Biochemist: The target is a helix-turn-helix transcriptional regulator from Mycobacteriales.

Target sequence: MGEVREAVERDDDDDIIRVPEVARMTGAPQGSVRYWDSTGVGPPSFKLQGRRVYRRGAVRRWIEQQEQAAADQRGGGDAA

Starting antibody Fv, numbered sequentially along each chain: VH: DVQLQESGPGLVKPSQSLSLTCTVTGYSITSGHVWNWIRQFPGNELEWMGYISYDGRIDYNPSLKSRISITRDTSKNQFFLQLNPVTTEDTATYYCARDGRRDDPEEYWGQGTLVTVSA VL: DIKMTQSPSLMSASPGEKVTMTCSASSSVIFVYWYQQKPRSSPKPWIYLVSNLASGVPARFSGSGSGTSYSLTISSMEAEDAATYYCQQGTQLPLTFGAGTKLEIK

This is the structural model for those sequences.
């Protein structure tokens, strides 16, 4: 049995994705995703040849951060 | 010292068009942020109407979608609201506002301009 | 549309009392803002991103909350704090405001 010890992070974390896929991943409308980016509160994005894009892994980590912020707050607060 | 100031007619007849200008000083409307129109009705209810972003992207409140237009003139550092047609239910104080960003958190509102829609 | 429900609609407090008002969202939100408005003035940014005080806001104010439940607290009421306070969610378009809590000094 070969030892494919999962040291391999597979997957699509490095994929370049655009707003429609971010909307699918977050469950939010595309307009809300664009609004988050314009107001600096959303997942990290960057320009690639003049287009606003995201790394899928960055969007996943941002989602995890929102989940953690909610869990850290006891019924009274939300993370920025 | 960012400032926003609304201007335009204070009285509009029903079925006509409401047109307002927001003049911005101290910050270029193409440098960042979203640039909003918000109104406050006589009963004090606040309603977000829509925005134009620094890169020209526009979003509207669906409740106004068929009647609203937001545009800008970047050479004058102004953005505009048009609402057409209006009814007496559009009587409100109209504000323009720049949002705060996480990395530049100051939010600015204009002083507001009362628009009365009356025959 | 996410409805923001503020409670109470009207309240009074004596100088020095602790004041807490609430804002409830019809579905989960992340980004919540508070505004202070006095008569004949525009709304003033007061608290941004749930818990951060806007520039010039006294330290006696605080914001907290998560999910669907948010609050603004004044640790010790002062006469100048009499105003109407609005919450607003910035999570999902259209942006929506609560109907306000009017706070009066006794």
């Amino acid at each position: 049995m070969g030892e494919v010890r999962e040291a391999v992070e597979r997957d699509d974390d490095d994929d370049i994705i655009r707003v429609p896929e971010v909307a699918r991943m977050t469950g939010a409308p595309q307009g809300s995703v664009r609004y988050w980016d314009s107001t600096g509160v959303g997942p990290p994005s960057f320009k690639l040849q003049g287009r606003r894009v995201y790394r899928r892994g960055a969007v996943r980590r941002w989602i995890e951060q929102q989940e953690q912020a909610a869990a850290d707050q006891r019924g009274g607060g939300d993370a920025a | 010292d960012v400032q926003l100031q609304e201007s335009g007619p204070g009285l509009v007849k029903p079925s006509q068009s409401l047109s307002l200008t927001c003049t911005v000083t101290g910050y270029s409307i193409t440098s960042g942020h979203v640039w909003n129109w918000i109104r406050q009705f006589p009963g004090n209810e606040l309603e977000w109407m829509g925005y134009i972003s620094y890169d020209g992207r526009i979003d509207y409140n669906p409740s106004l979608k068929s009647r609203i237009s937001i545009t800008r003139d970047t050479s004058k550092n102004q953005f505009f609201l048009q609402l057409n047609p209006v009814t007496t239910e559009d009587t409100a104080t109209y504000y323009c506002a720049r949002d705060g960003r996480r990395d530049d958190p100051e939010e600015y509102w204009g002083q507001g301009t009362l628009v009365t829609v009356s025959a | 549309d996410i409805k923001m429900t503020q409670s109470p609609s009207l309240m009074s407090a004596s100088p020095g009392e602790k004041v807490t008002m609430t804002c409830s969202a019809s579905s989960s939100v992340i980004f919540v803002y508070w505004y202070q408005q006095k008569p004949r003035s525009s709304p003033k940014p007061w608290i941004y991103l749930v818990s951060n005080l806007a520039s010039g806001v006294p330290a006696r104010f605080s914001g907290s909350g998560s999910g669907t439940s948010y609050s603004l607290t004044i640790s010790s009421m002062e006469a100048e704090d009499a105003a109407t306070y609005y919450c607003q969610q910035g999570t999902q378009l259209p942006l929506t405001f609560g109907a306000g809590t009017k706070l009066e000094i006794k």

Structural biologist: Every structure and outcome here is computed, and none is measured.

Biochemist: What does VH R57D + VL F31W do?

Structural biologist: VH R57, in CDR-H2, hydrogen-bonds to target S38 and the R34 backbone, but sits near R34's like charge. VL F31, in CDR-L1, rests on target V41. Predicted affinity rises, and this mutant becomes the baseline. VH D57 forms a salt bridge with R34, VL W31 spreads across target W36, V41 and W62, and VH D99 gains a hydrogen bond to target Y35. Complementary charge and a broader aromatic surface could both contribute.

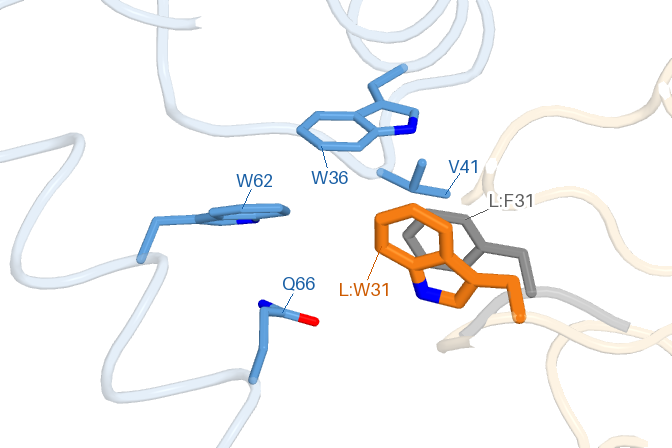
VL F31W beside target W36, V41, W62 and Q66, with the old side chain gray, the new one orange and target residues blue. Only one of the repeated predictions is pictured each time, with dashes for its possible hydrogen bonds; the discussion ignores those that don't recur across predictions.

Biochemist: And VH R102L + VL V50R?

Structural biologist: VH R102, in CDR-H3, touches target V41 and hydrogen-bonds to T39, backbone to backbone. VL V50, in CDR-L2, has no steady partner. The pair is predicted to be neutral, so the baseline stays. VH L102 keeps the backbone bond, which needs no particular side chain, and touches target G40. VL R50 hydrogen-bonds to target Q73, without evident net gain.

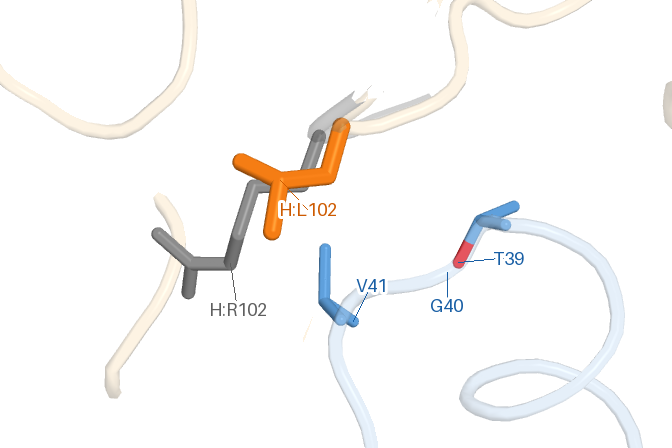
VH R102L with target T39, G40 and V41.

Biochemist: What about VH R101N?

Structural biologist: This CDR-H3 arginine hydrogen-bonds to the backbone of target D37 and S38 and lies against T39. The substitution is expected to hurt. Asparagine keeps only the T39 contact, probably being too short to reach the carbonyls at this helix end.

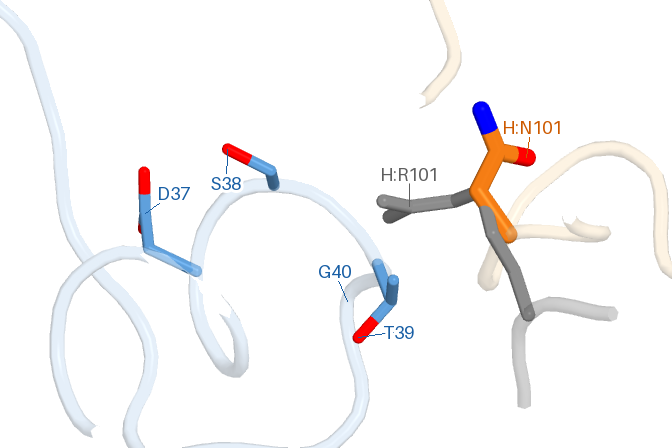
VH R101N with target D37, S38, T39 and G40.

Biochemist: How does VH S53F fare?

Structural biologist: The serine, in CDR-H2, just grazes target S38. Predicted affinity falls sharply. No reliable binding pose emerges, so crowding by the ring is only a guess.

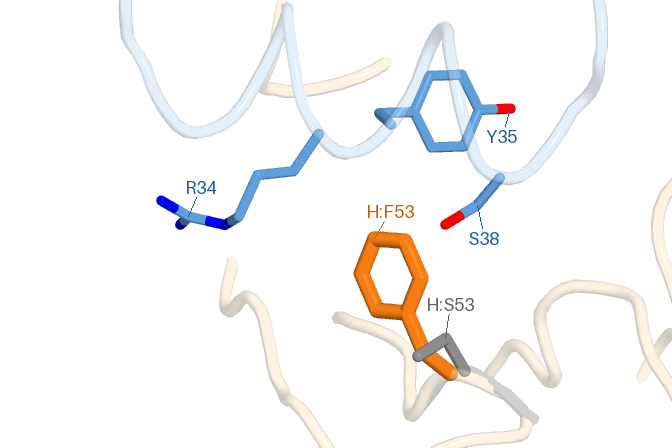
VH S53F laid onto the baseline's pose, near target R34, Y35 and S38.

Biochemist: And VH Y51E?

Structural biologist: This CDR-H2 tyrosine lies against target Y35. Glutamate is disfavored by the calculation. It makes no lasting target contact, suggesting that Y35 prefers a ring here to a charged group.

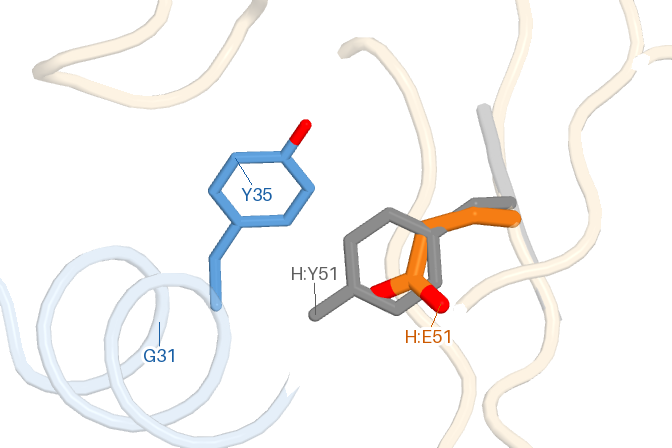
VH Y51E with target G31 and Y35.

Biochemist: What happens with VH V34M + VL L95P?

Structural biologist: VH V34, in CDR-H1, contacts target Y35 and S38, while VL L95, in CDR-L3, also meets Y35. Together they are predicted to be deleterious. Both replacements keep those partners, but VH Y51 and D99 lose their interactions with Y35, and the VH D57 salt bridge goes. Either substitution might disturb the surrounding fit.

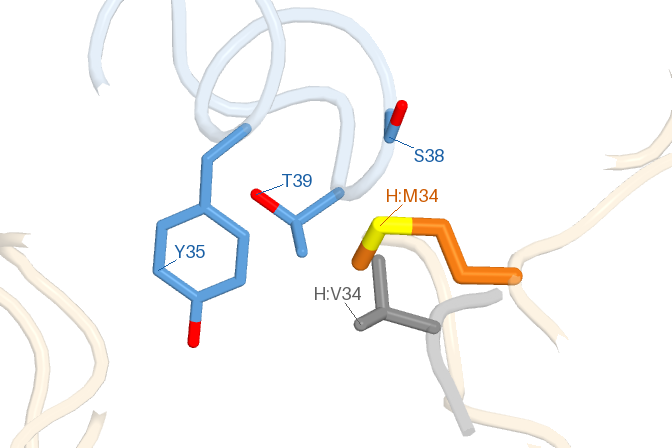
VH V34M with target Y35, S38 and T39.

Biochemist: And VL L49F + VL G90S?

Structural biologist: VL L49, in CDR-L2, brushes target V41, and VL G90, in CDR-L3, brushes Y35. Predicted affinity falls. The phenylalanine sits more firmly on V41, while the serine only skims target Y35 and W36. These contacts don't explain the decline.

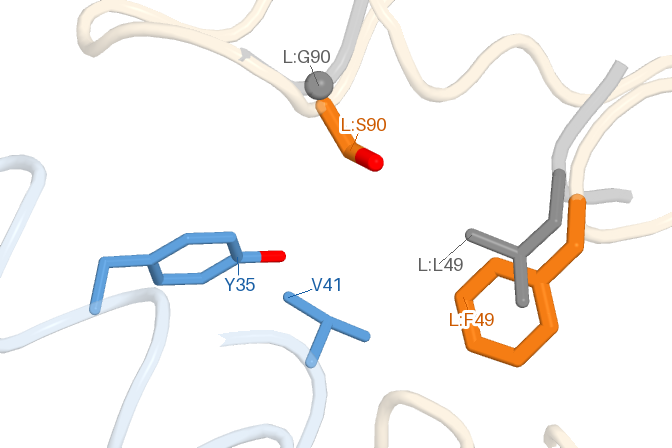
VL L49F + VL G90S with target Y35 and V41.

Biochemist: What about VH Y51F + VL Q92L?

Structural biologist: VH Y51 meets target Y35, and VL Q92, in CDR-L3, leans on target P29. The calculation favors this mutant, and both substitutions join the baseline. VH F51 still contacts Y35, so the hydroxyl appears dispensable. VL L92 lightly touches target A28, P29, S32 and W36. Less polar side chains may be easier to bury here, but neither can be credited alone.

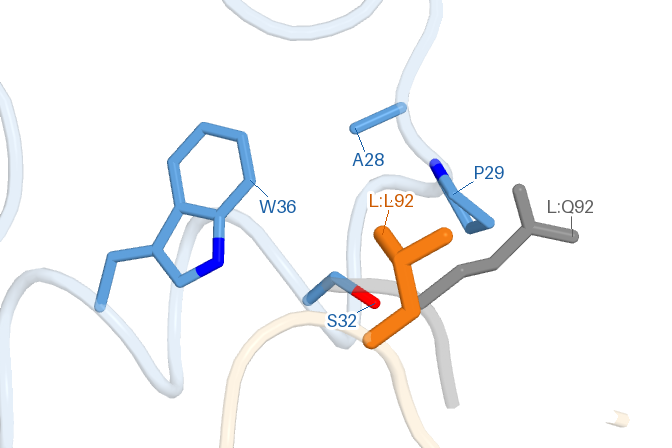
VL Q92L with target A28, P29, S32 and W36.

Biochemist: And VH S53K + VL W31Y?

Structural biologist: VH S53 is at the edge of target S38, and VL W31 covers target W36, V41 and W62. The combination is predicted to be very damaging. Lysine hydrogen-bonds to S38 and tyrosine to the V41 backbone, but the tyrosine leaves both tryptophans. The VH D57 salt bridge and the VH R101 bond to target D37 also disappear. Lost aromatic packing, bulk at VH 53, or both may outweigh the new bonds.

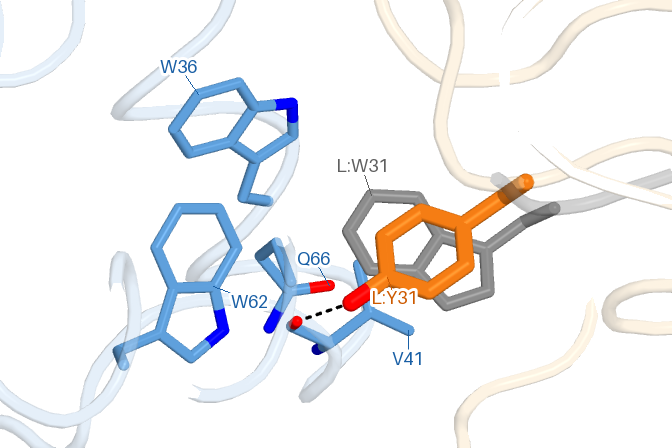
VL W31Y with target W36, V41, W62 and Q66.

Biochemist: How does VH R101Y + VL L49I do?

Structural biologist: VH R101 bonds to the target backbone at D37 and S38, while VL L49 hardly reaches V41. This pair is expected to hurt. Isoleucine remains peripheral, and tyrosine lies along target S38, T39 and G40 without the hydrogen bonds. As with asparagine, losing them is a plausible cause.

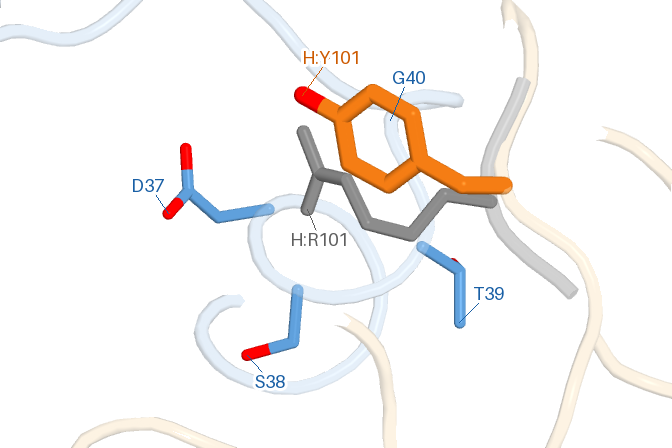
VH R101Y with target D37, S38, T39 and G40.

Biochemist: And VH Y54F?

Structural biologist: This CDR-H2 tyrosine skims target S38 and R52. Phenylalanine is predicted to be tolerated, with no clear gain, so the baseline keeps tyrosine. The ring still grazes S38, although VH R101 loses its bond to target D37. The hydroxyl seems to matter little.

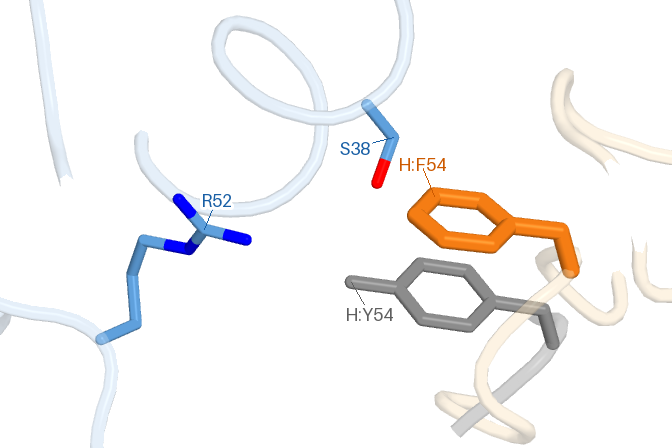
VH Y54F with target S38 and R52.

Biochemist: What about VH R101A + VL W31H?

Structural biologist: VH R101 engages target D37, S38 and T39, and VL W31 spans W36, V41 and W62. The calculation strongly disfavors this mutant. Its pose is too uncertain to describe, but shrinking both side chains presumably weakens two anchors at once.

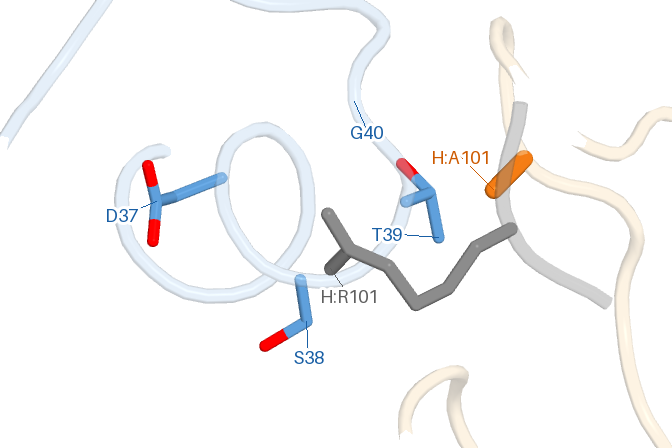
VH R101A with target D37, S38, T39 and G40.

Biochemist: And VH D57N + VL L49F?

Structural biologist: VH D57 pairs with target R34, and VL L49 has marginal contact with V41. Predicted affinity falls steeply. Asparagine scarcely meets R34, phenylalanine settles on V41, and VH R101 loses its bond to target D37. The missing salt bridge is a likely cause, though VL L49F appeared in another disfavored mutant and may share the blame.

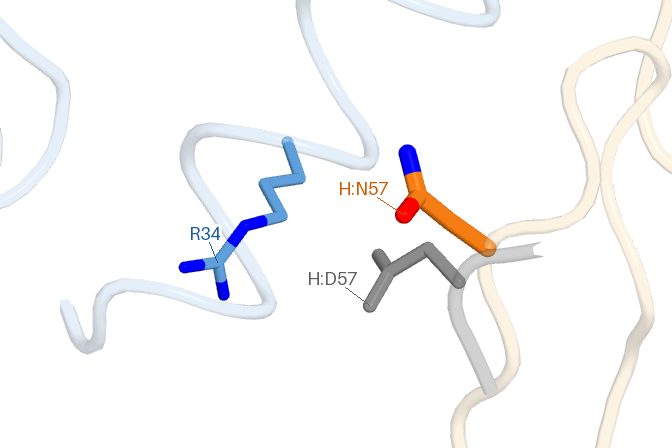
VH D57N with target R34.

Biochemist: What does VL L93R + VL L95V do?

Structural biologist: VL L93, in CDR-L3, nestles against target G31, S32 and Y35, its backbone hydrogen-bonding to S32. VL L95 also contacts Y35. The pair is predicted to be highly deleterious. No dependable pose results; a new charge and a shorter side chain may both spoil the packing around Y35.

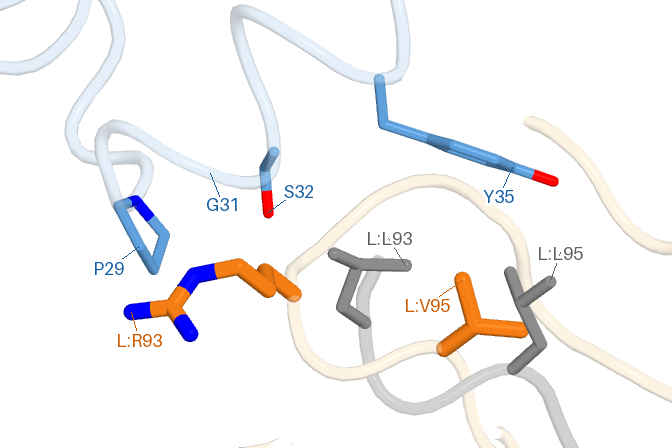
VL L93R + VL L95V with target P29, G31, S32 and Y35.

Biochemist: And VL L93V alone?

Structural biologist: The leucine reaches from target G31 and S32 to Y35. Valine is expected to hurt badly. It retains G31, S32 and the backbone bond, and adds target P29, but misses Y35. Leucine's reach to that ring seems more important than hydrophobicity alone.

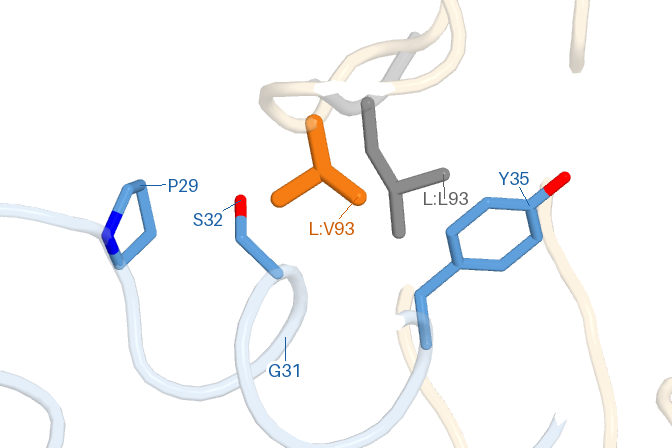
VL L93V with target P29, G31, S32 and Y35.

Biochemist: How about VL G90K?

Structural biologist: The glycine makes only glancing contact with target Y35. Lysine is predicted to be beneficial and enters the baseline. It rests against Y35, and VH D99 now packs against both Y35 and target T39. The long side chain may fill space that glycine, or the earlier serine, leaves open.

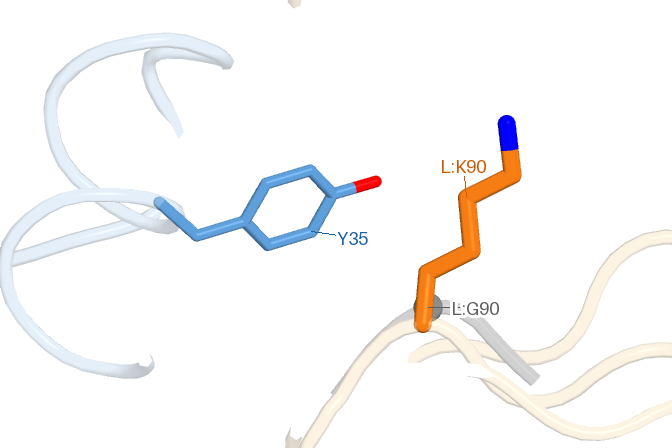
VL G90K with target Y35.

Biochemist: And VH D99Y + VL L93I?

Structural biologist: VH D99, in CDR-H3, hydrogen-bonds to target Y35 and contacts T39; VL L93 meets G31, S32 and Y35. Predicted affinity drops a long way. Tyrosine only grazes Y35, while isoleucine keeps G31 and the S32 bond but, like valine, misses Y35. The VH D57 salt bridge is also lost. Both substitutions plausibly loosen the hold on Y35.

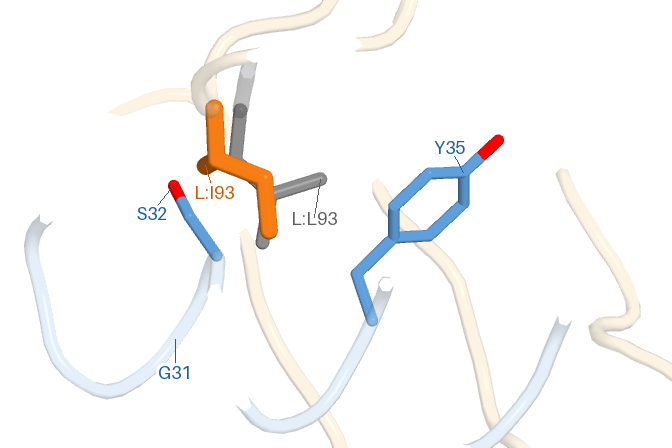
VL L93I with target G31, S32 and Y35.

Biochemist: Which design comes out best overall?

Structural biologist: The one carrying VH Y51F + VH R57D + VL F31W + VL G90K + VL Q92L. Its predicted affinity is far above the start's, and its interface is modelled with confidence.

Final sequence: VH: DVQLQESGPGLVKPSQSLSLTCTVTGYSITSGHVWNWIRQFPGNELEWMGFISYDGDIDYNPSLKSRISITRDTSKNQFFLQLNPVTTEDTATYYCARDGRRDDPEEYWGQGTLVTVSA VL: DIKMTQSPSLMSASPGEKVTMTCSASSSVIWVYWYQQKPRSSPKPWIYLVSNLASGVPARFSGSGSGTSYSLTISSMEAEDAATYYCQQKTLLPLTFGAGTKLEIK

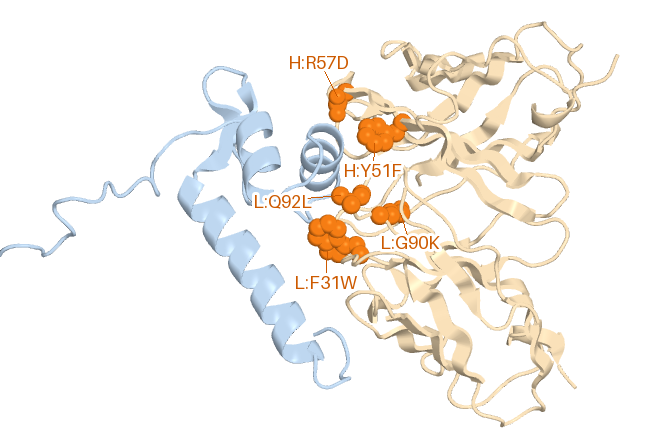
The final complex, with the target pale blue, the binder pale orange and side chains that differ from the start as orange spheres.

Biochemist: So what does this target want from a binder?

Structural biologist: The predictions favor a close fit around target Y35: an aromatic ring at VH 51, a hydrogen-bonding aspartate at VH 99, a long lysine at VL 90 and, especially, leucine at VL 93, with VH V34 and VL L95 left in place. Farther out, they favor a negative charge at VH 57 facing target R34, arginine at VH 101 reaching the backbone of D37 and S38, and tryptophan at VL 31 covering W36, V41 and W62. VH 54 and VH 102 look more forgiving.

They disfavor bulk at VH 53, glutamate at VH 51, beta-branched residues at VL 93 and giving up the salt bridge or the VH R101 hydrogen bonds. Several of these preferences rest on paired substitutions and are correspondingly less certain.